A glutamine juts from a helix of bacterial glutaredoxin, offering a polar amide beside a patch of leucines. This surface of the small redox protein is the target for a nanobody.

Target sequence: MRQAEVVVYLSRSCFYCIRAKHLLHNKGVSYASIIVDSDPALWDEMEARSGRSTVPQIFIDKHPIGGFSDMAELDRQGLLNPLLFPTTD

Starting nanobody sequence: QVQLVESGGGLVQAGGSLRLSCVVSGSVPRHHITGWYRQAPGKQRELVAAILGEDLIVYVDSVKGRFTISKDNAKKTVYLQMNSLKPEDTADYFCNLIQINLPGSSVWGQGTQVTVSS

In silico complex, binder last:
């Protein structure tokens, strides 16, 4: 079992970004942070990849899974752990 | 606006195989998750397998090595190939599509019954 690549677009003054980081921490997941504060190019990059202009936006193995509420819902449905810790075939 | 229609369920003996199909119609957003869930009598619905976008595939442990999820974009169809079926695989199987970053956007099919006899 391996950990997927996790990337989070976030800002420093964002409550849901804190909640997203907390959920990932509780799963024992390492992730890369892309801080979008005052950087229009990073905001544009986030919007191009996710289709949304809000933070946070979470990517697992380069696939967008949405913001905090989307990630929490995947967790409730039992889909988040298999995404974070895929089995090798 | 998105609609899902499952087919391929039925009665099969233990050790047998079935292939479920889920035909997707309507406008599918670029960022989506398609998957199969199942619900046995008296139990909660559970994930079986899912595909994020085009190529990120996940399975639950109980079906790994026996079930294969795939899709055919030309036919707008998601498949679940179920091999080495066991009586505990008996359930209603549901196709699901999640539209990422669209609250309340999960769409379910009507389900297809799989019954595995011993």
């Amino acid at each position: 079992m391996r950990q997927a690549e996790v990337v989070v677009y976030l800002s420093r003054s964002c409550f849901y970004c804190i909640r997203a980081k907390h959920l990932l921490h509780n799963k024992g997941v390492s992730y890369a942070s892309i801080i979008v504060d005052s950087d229009p190019a990073l905001w544009d990059e986030m919007e191009a990849r996710s289709g949304r202009s809000t933070v946070p936006q979470i990517f697992i193995d380069k696939h967008p899974i949405g913001g905090f509420s989307d990630m929490a819902e995947l967790d409730r449905q039992g889909l988040l752990n298999p995404l974070l810790f895929p089995t090798t075939d | 606006q998105v609609q899902l229609v499952e087919s391929g369920g039925g009665l099969v003996q233990a050790g047998g195989s079935l292939r479920l199909s889920c035909v997707v119609s309507g406008s599918v957003p670029r960022h989506h998750i398609t998957g199969w869930y199942r619900q046995a009598p008296g139990k909660q619905r559970e994930l079986v397998a899912a595909i994020l976008g085009e190529d990120l595939i996940v399975y639950v442990d109980s079906v790994k090595g026996r079930f294969t999820i795939s899709k055919d974009n030309a036919k707008k169809t998601v498949y679940l190939q179920m091999n080495s079926l066991k009586p505990e695989d008996t359930a209603d199987y549901f196709c699901n599509l999640i539209q990422i970053n669209l609250p309340g956007s999960s769409v379910w099919g009507q389900g297809t019954q799989v019954t595995v006899s011993s």

Numbering is sequential along each chain rather than by an antibody scheme. All structures and binding effects here are model predictions, and experiments might show otherwise.

The glutamine, target Q77, starts out hydrogen-bonded to binder Y37. Binder I33, L47 and A50 gather around target L79, CDR2 covers target H63, P82 and L83, and CDR3 reaches target R52 and D70. Each variant mutates the best design so far and is compared with it.

## Variant 1: A50F and D55Y

Once A50→F and D55→Y are made in CDR2, the binder is predicted to grip the target far more loosely. Before the change, A50 rests against target L79 and D55 hydrogen-bonds to target H63. With both aromatic rings present, the model cannot place the binder reliably. Crowding is plausible, but this pair cannot show which mutation is responsible.

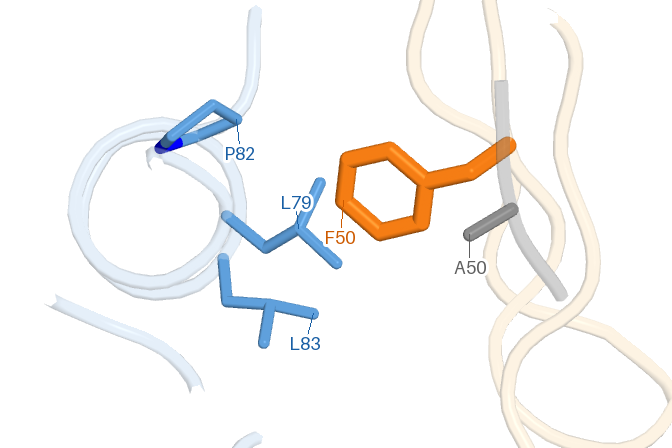
A50→F near target L79, P82 and L83, with the old side chain gray, the new one orange and target residues blue. Only one of the repeated predictions is pictured each time, with dashes for its possible hydrogen bonds; a bond that most other predictions lack is treated as absent in the text.

## Variant 2: A50M

Should A50→M be made alone, predicted recognition of the target deteriorates sharply. Again no dependable binding arrangement emerges. Methionine is flexible and hydrophobic, so this result, together with the phenylalanine variant, suggests that the space beside target L79 holds little more than a methyl group.

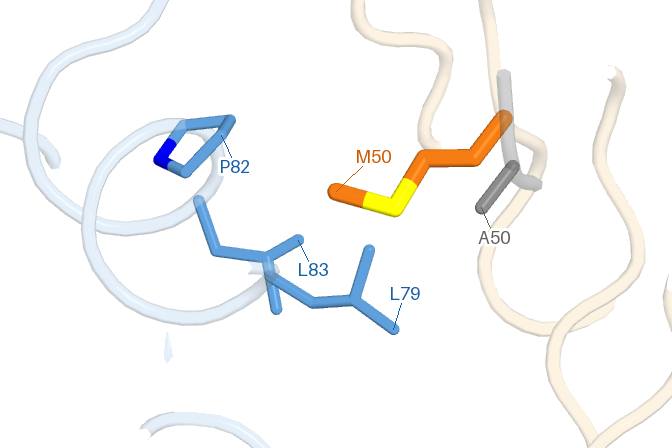
A50→M beside target L79, P82 and L83.

## Variant 3: L52M

For the L52→M variant, the predicted strength of binding grows. This CDR2 residue keeps its contact with target H63 and trades target L83 for P64, perhaps because an unbranched chain lies more easily along that strand. Binder Y37 shifts its hydrogen bond to the backbone of target Q77, while binder I33 and A50 lose contact with target L79. M52 is carried forward.

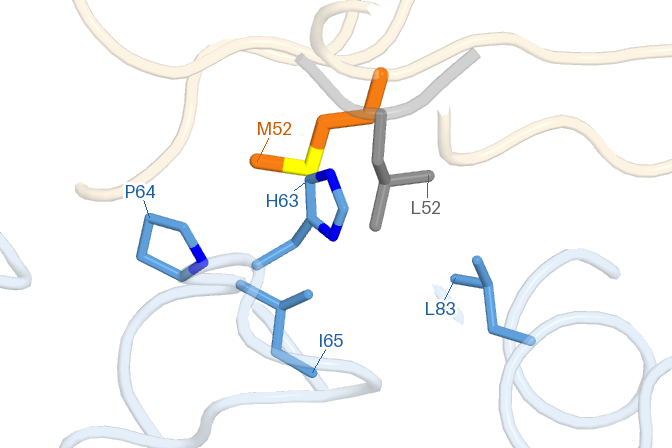
L52→M among target H63, P64, I65 and L83.

## Variant 4: N101G and L102Y

When N101→G and L102→Y are introduced into CDR3, predicted binding is greatly improved. G101 keeps a backbone hydrogen bond to target D70 but gives up the asparagine's contacts with target R52. Y102 only grazes target R52 and D70, much as leucine grazed D70. Elsewhere, binder K64 gains hydrogen bonds to the backbone of target T87 and T88.

The local contacts do little to explain so large a gain, though glycine may let the loop settle with less strain. Both mutations are carried forward.

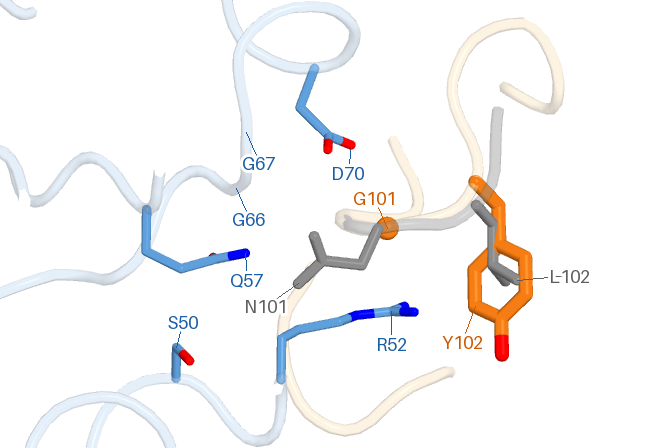
N101→G and L102→Y near target R52, G66 and D70.

## Variant 5: M52F and P103V

The binder carrying M52→F and P103→V is predicted to fall far short of the best design so far. F52 retains target H63 and P64 and adds I65. In CDR3, V103 still meets target S69 but loses the proline's contact with D70. A rigid ring may fit the strand poorly, or valine may disturb the loop; the two effects cannot be separated.

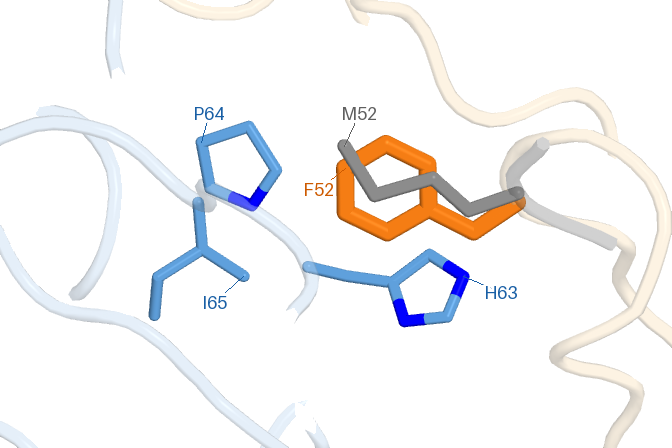
M52→F against target H63, P64 and I65.

## Variant 6: L56Y

Once L56→Y is made in CDR2, the binder is expected to hold the target about as tightly as before. Tyrosine keeps the contacts with target H63 and L83, reaches I60 and D61, and hydrogen-bonds to D61 and the L83 backbone. However, binder K64 loses its backbone partners at target T87 and T88, and binder M52 slides from target P64 to I65. The gains and losses may cancel, and L56 stays.

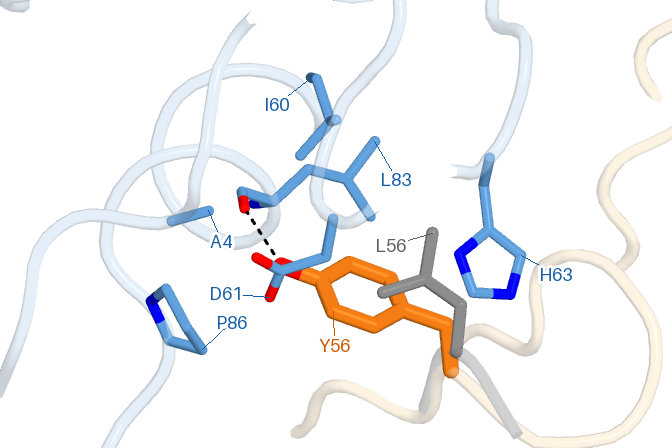
L56→Y among target I60, D61, H63 and L83.

## Variant 7: D55N and S106R

Should D55→N and S106→R be made, predicted recognition deteriorates severely. N55 still hydrogen-bonds to target H63, and R106 in CDR3 still bonds to target Q77, now also lying against it. Binder L47 loses target P82, and binder K64 loses its bonds to target T87 and T88. Either the missing negative charge or the bulky arginine could be the cause, even with the local hydrogen bonds intact.

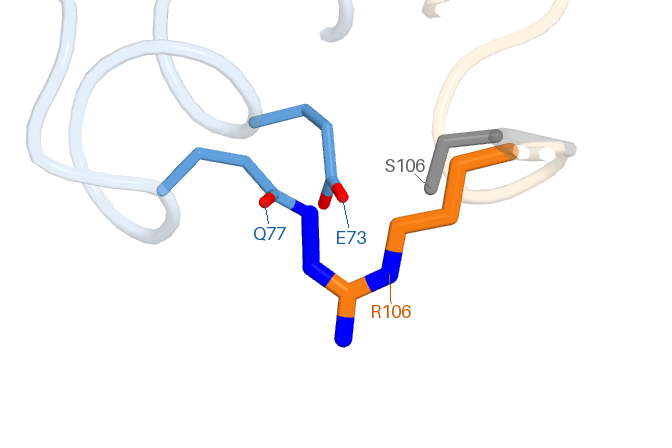
S106→R beside target E73 and Q77.

## Variant 8: H31S and D55K

With H31→S and D55→K, computed binding is weaker than that of the best design so far. H31 in CDR1 hydrogen-bonds to the backbone of target S50 and leans on target P64, whereas the shorter serine only brushes P64. K55 reverses the aspartate's charge and loses its hydrogen bond to target H63. Either loss could contribute.

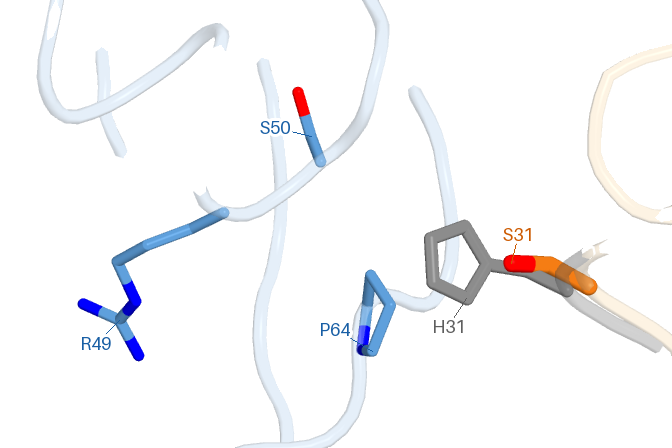
H31→S near target R49, S50 and P64.

## Variant 9: G104Y

For the G104→Y variant, the predicted strength of binding shrinks dramatically. The glycine's backbone hydrogen bond to target E73 gives way to a tyrosine contact with target S69, and neighbouring binder P103 loses both target S69 and D70. The large side chain probably displaces this part of CDR3 from the helix.

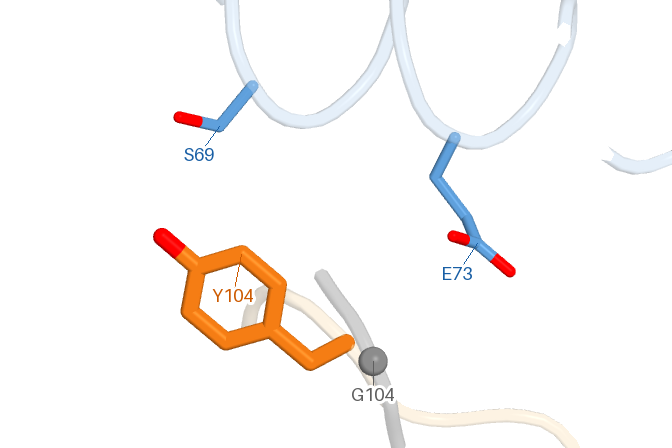
G104→Y near target S69 and E73.

## Variant 10: S105L and S106F

When S105→L and S106→F are introduced, modelled binding is greatly weakened. S105 makes only a glancing contact with target E73, and leucine makes no lasting contact. F106 cannot supply the serine's hydrogen bond to target Q77 and merely skims E73 and Q77. Large hydrophobic groups seem ill suited to this polar face of the helix.

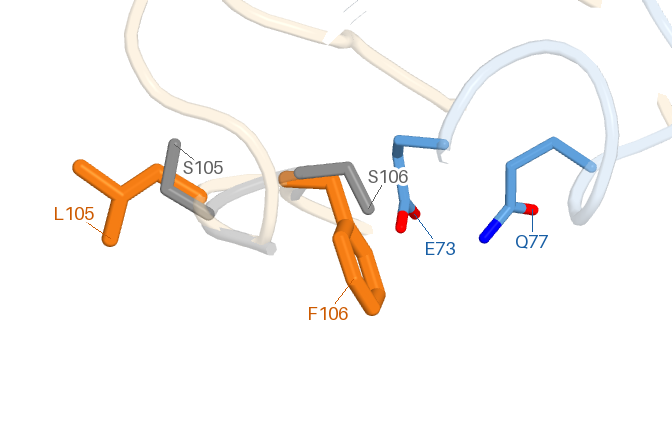
S105→L and S106→F beside target E73 and Q77.

## Variant 11: V58L

The binder carrying V58→L is predicted to underperform the best design so far. This CDR2 position touches target P82 and L83 with either side chain, but with leucine, binder L47 loses target P82 and binder K64 loses contacts with target T87. The extra carbon may hold the neighbouring framework away from the target.

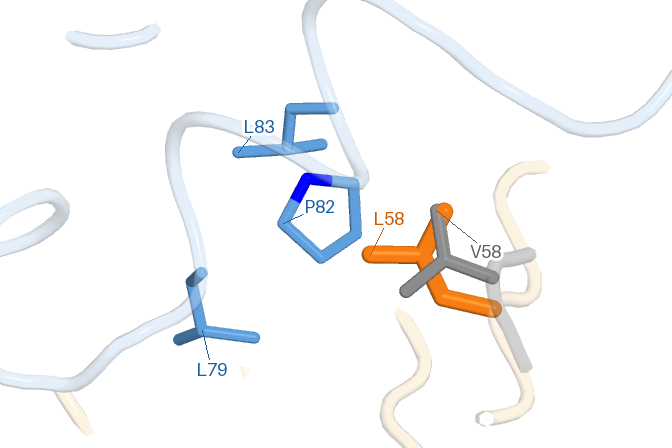
V58→L against target L79, P82 and L83.

## Variant 12: L56K and Y102L

Once L56→K and Y102→L are made, the binder is predicted to grip more loosely. K56 retains target H63 and L83, forms a salt bridge with target D61 and hydrogen-bonds to the L83 backbone. L102 loses the tyrosine's faint contact with target R52, and binder M52 moves from target P64 to I65. An exposed salt bridge often adds little, and tyrosine may matter more than its contacts suggest, but neither mutation is isolated.

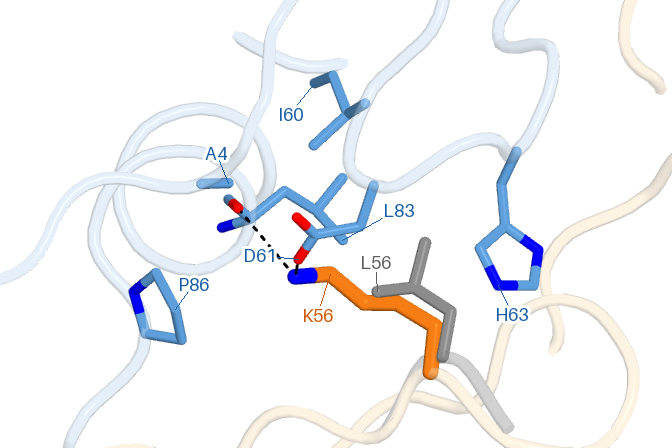
L56→K among target I60, D61, H63 and L83.

## Variant 13: D55Y

Should D55→Y be made alone, predicted recognition deteriorates. The hydrogen bond to target H63 disappears, and tyrosine finds no stable partner instead. This supports a role for aspartate beside the histidine. The setback is milder than in variant 1, consistent with an additional cost from F50 there.

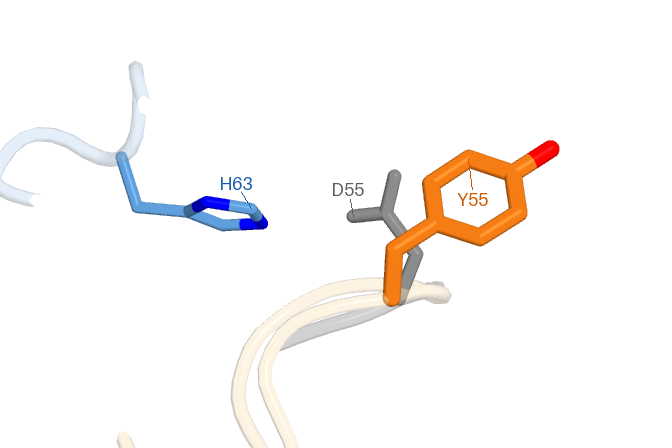
D55→Y near target H63.

## Variant 14: G104I and S106R

With G104→I and S106→R, computed binding is far weaker. I104 presses against target D70 and E73 but lacks the glycine's backbone hydrogen bond to E73. R106 touches target Q77 without bonding to it and brings its positive charge close to target R76. Binder P103 also loses target S69. Crowding and charge repulsion are both plausible costs.

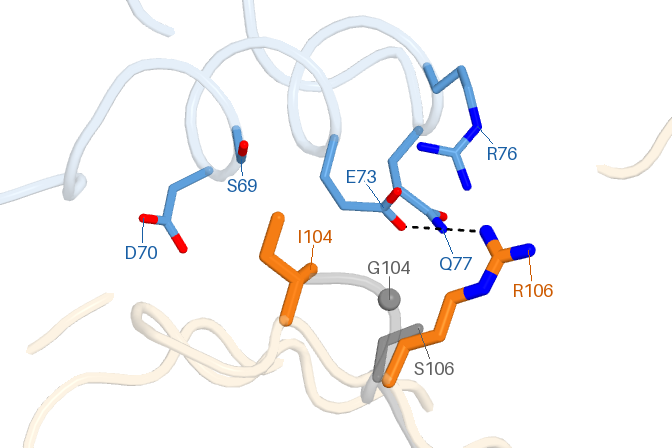
G104→I and S106→R near target D70, E73, R76 and Q77.

## Variant 15: P103G and S106T

For the variant with P103→G and S106→T, the predicted strength of binding grows. Proline touches target S69 and D70 but has no backbone NH to donate. Glycine has one, and its backbone now hydrogen-bonds to D70, as does that of binder Y102. T106 preserves the hydroxyl bond to target Q77, which also gains a hydrogen bond from binder N96 and closer contact with binder Y37.

These gains appear to outweigh the contacts that binder L47 and K64 lose, though the credit cannot be divided between the mutations. Both are carried forward.

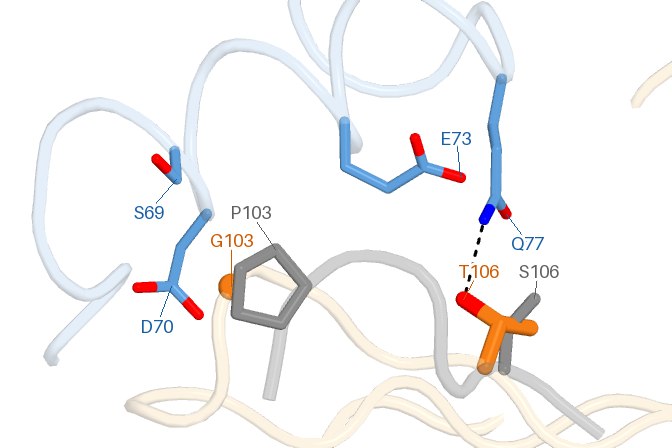
P103→G and S106→T along target S69, D70, E73 and Q77.

## Variant 16: V58A and G103I

When V58→A and G103→I are introduced, predicted binding is greatly weakened. A58 still reaches target P82 and L83, with less hydrophobic surface to offer. I103 lies against target S69 and D70 but forfeits the backbone hydrogen bond to D70. Binder G101 loses a bond to target R52, and the recent gains around target Q77 vanish, suggesting a wider disturbance of CDR3.

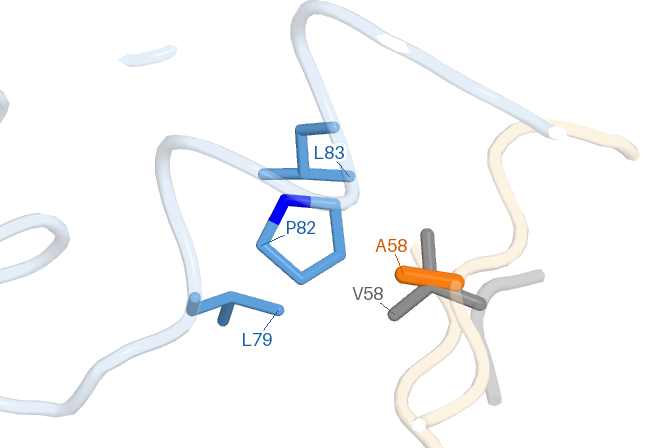
V58→A near target L79, P82 and L83.

## Variant 17: V58L and G101E

The binder carrying V58→L and G101→E is predicted to fall far behind the best design so far. L58 keeps target P82 and L83, but binder I33 and A50 lose target L79. E101 loses the backbone hydrogen bonds to target R52 and D70 and scarcely meets either. Since V58→L alone costs less in an earlier background, glutamate probably adds to the damage, perhaps through repulsion from D70.

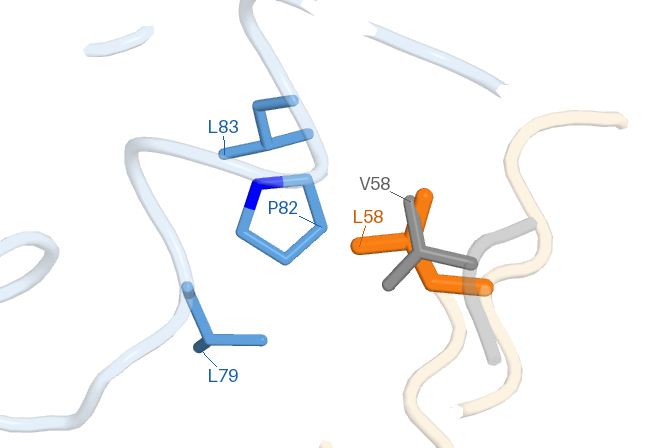
V58→L beside target L79, P82 and L83.

## Variant 18: G101L and Y102Q

Once G101→L and Y102→Q are made, the binder is expected to grip more loosely. The backbone hydrogen bonds survive, from position 101 to target R52 and D70 and from position 102 to D70. Leucine even adds contacts with target R52 and G66. The contacts therefore do not explain the decline, which may reflect loop strain or the missing aromatic ring.

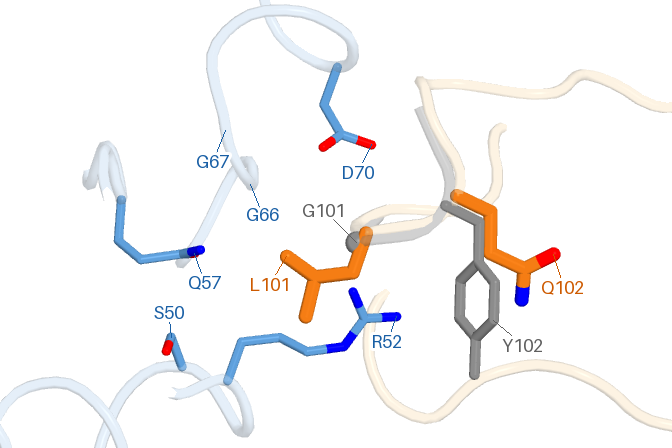
G101→L and Y102→Q near target R52, G66 and D70.

## What the target wants

The best design overall is variant 15, which carries L52→M, N101→G, L102→Y, P103→G and S106→T. It has a confidently modelled interface and is predicted to bind far better than the starting nanobody.

Final sequence: QVQLVESGGGLVQAGGSLRLSCVVSGSVPRHHITGWYRQAPGKQRELVAAIMGEDLIVYVDSVKGRFTISKDNAKKTVYLQMNSLKPEDTADYFCNLIQIGYGGSTVWGQGTQVTVSS

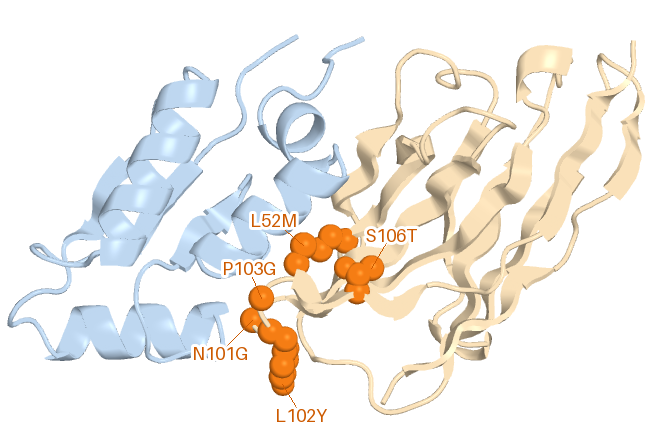
The final complex, with the target pale blue, the binder pale orange and side chains that differ from the start as orange spheres.

At target D70, the predictions favor a glycine-rich loop that binds through its backbone. Binder G101, Y102, G103 and G104 all hydrogen-bond to this aspartate, and G101 also bonds to target R52. Every variant replacing one of these glycines fares worse, as does each pair that removes Y102.

At target Q77, they favor neutral hydrogen-bonding partners: binder Y37, N96 and a small hydroxyl side chain at 106. Variants with arginine or phenylalanine at 106 fare poorly, though always alongside another mutation.

Over target L74, L79, P82 and L83, they favor hydrophobic groups of closely matched size, with binder I33, L47 and I98 joined by alanine at 50 and valine at 58. Around target H63 and P64, they favor flexible methionine at binder position 52 and aspartate at 55, while 56 accepts leucine or tyrosine.

Above all, the predictions argue against added bulk at binder positions 50, 58 and 104, and against counting on extra side-chain contacts to improve binding when they come at the expense of the neighbouring interface.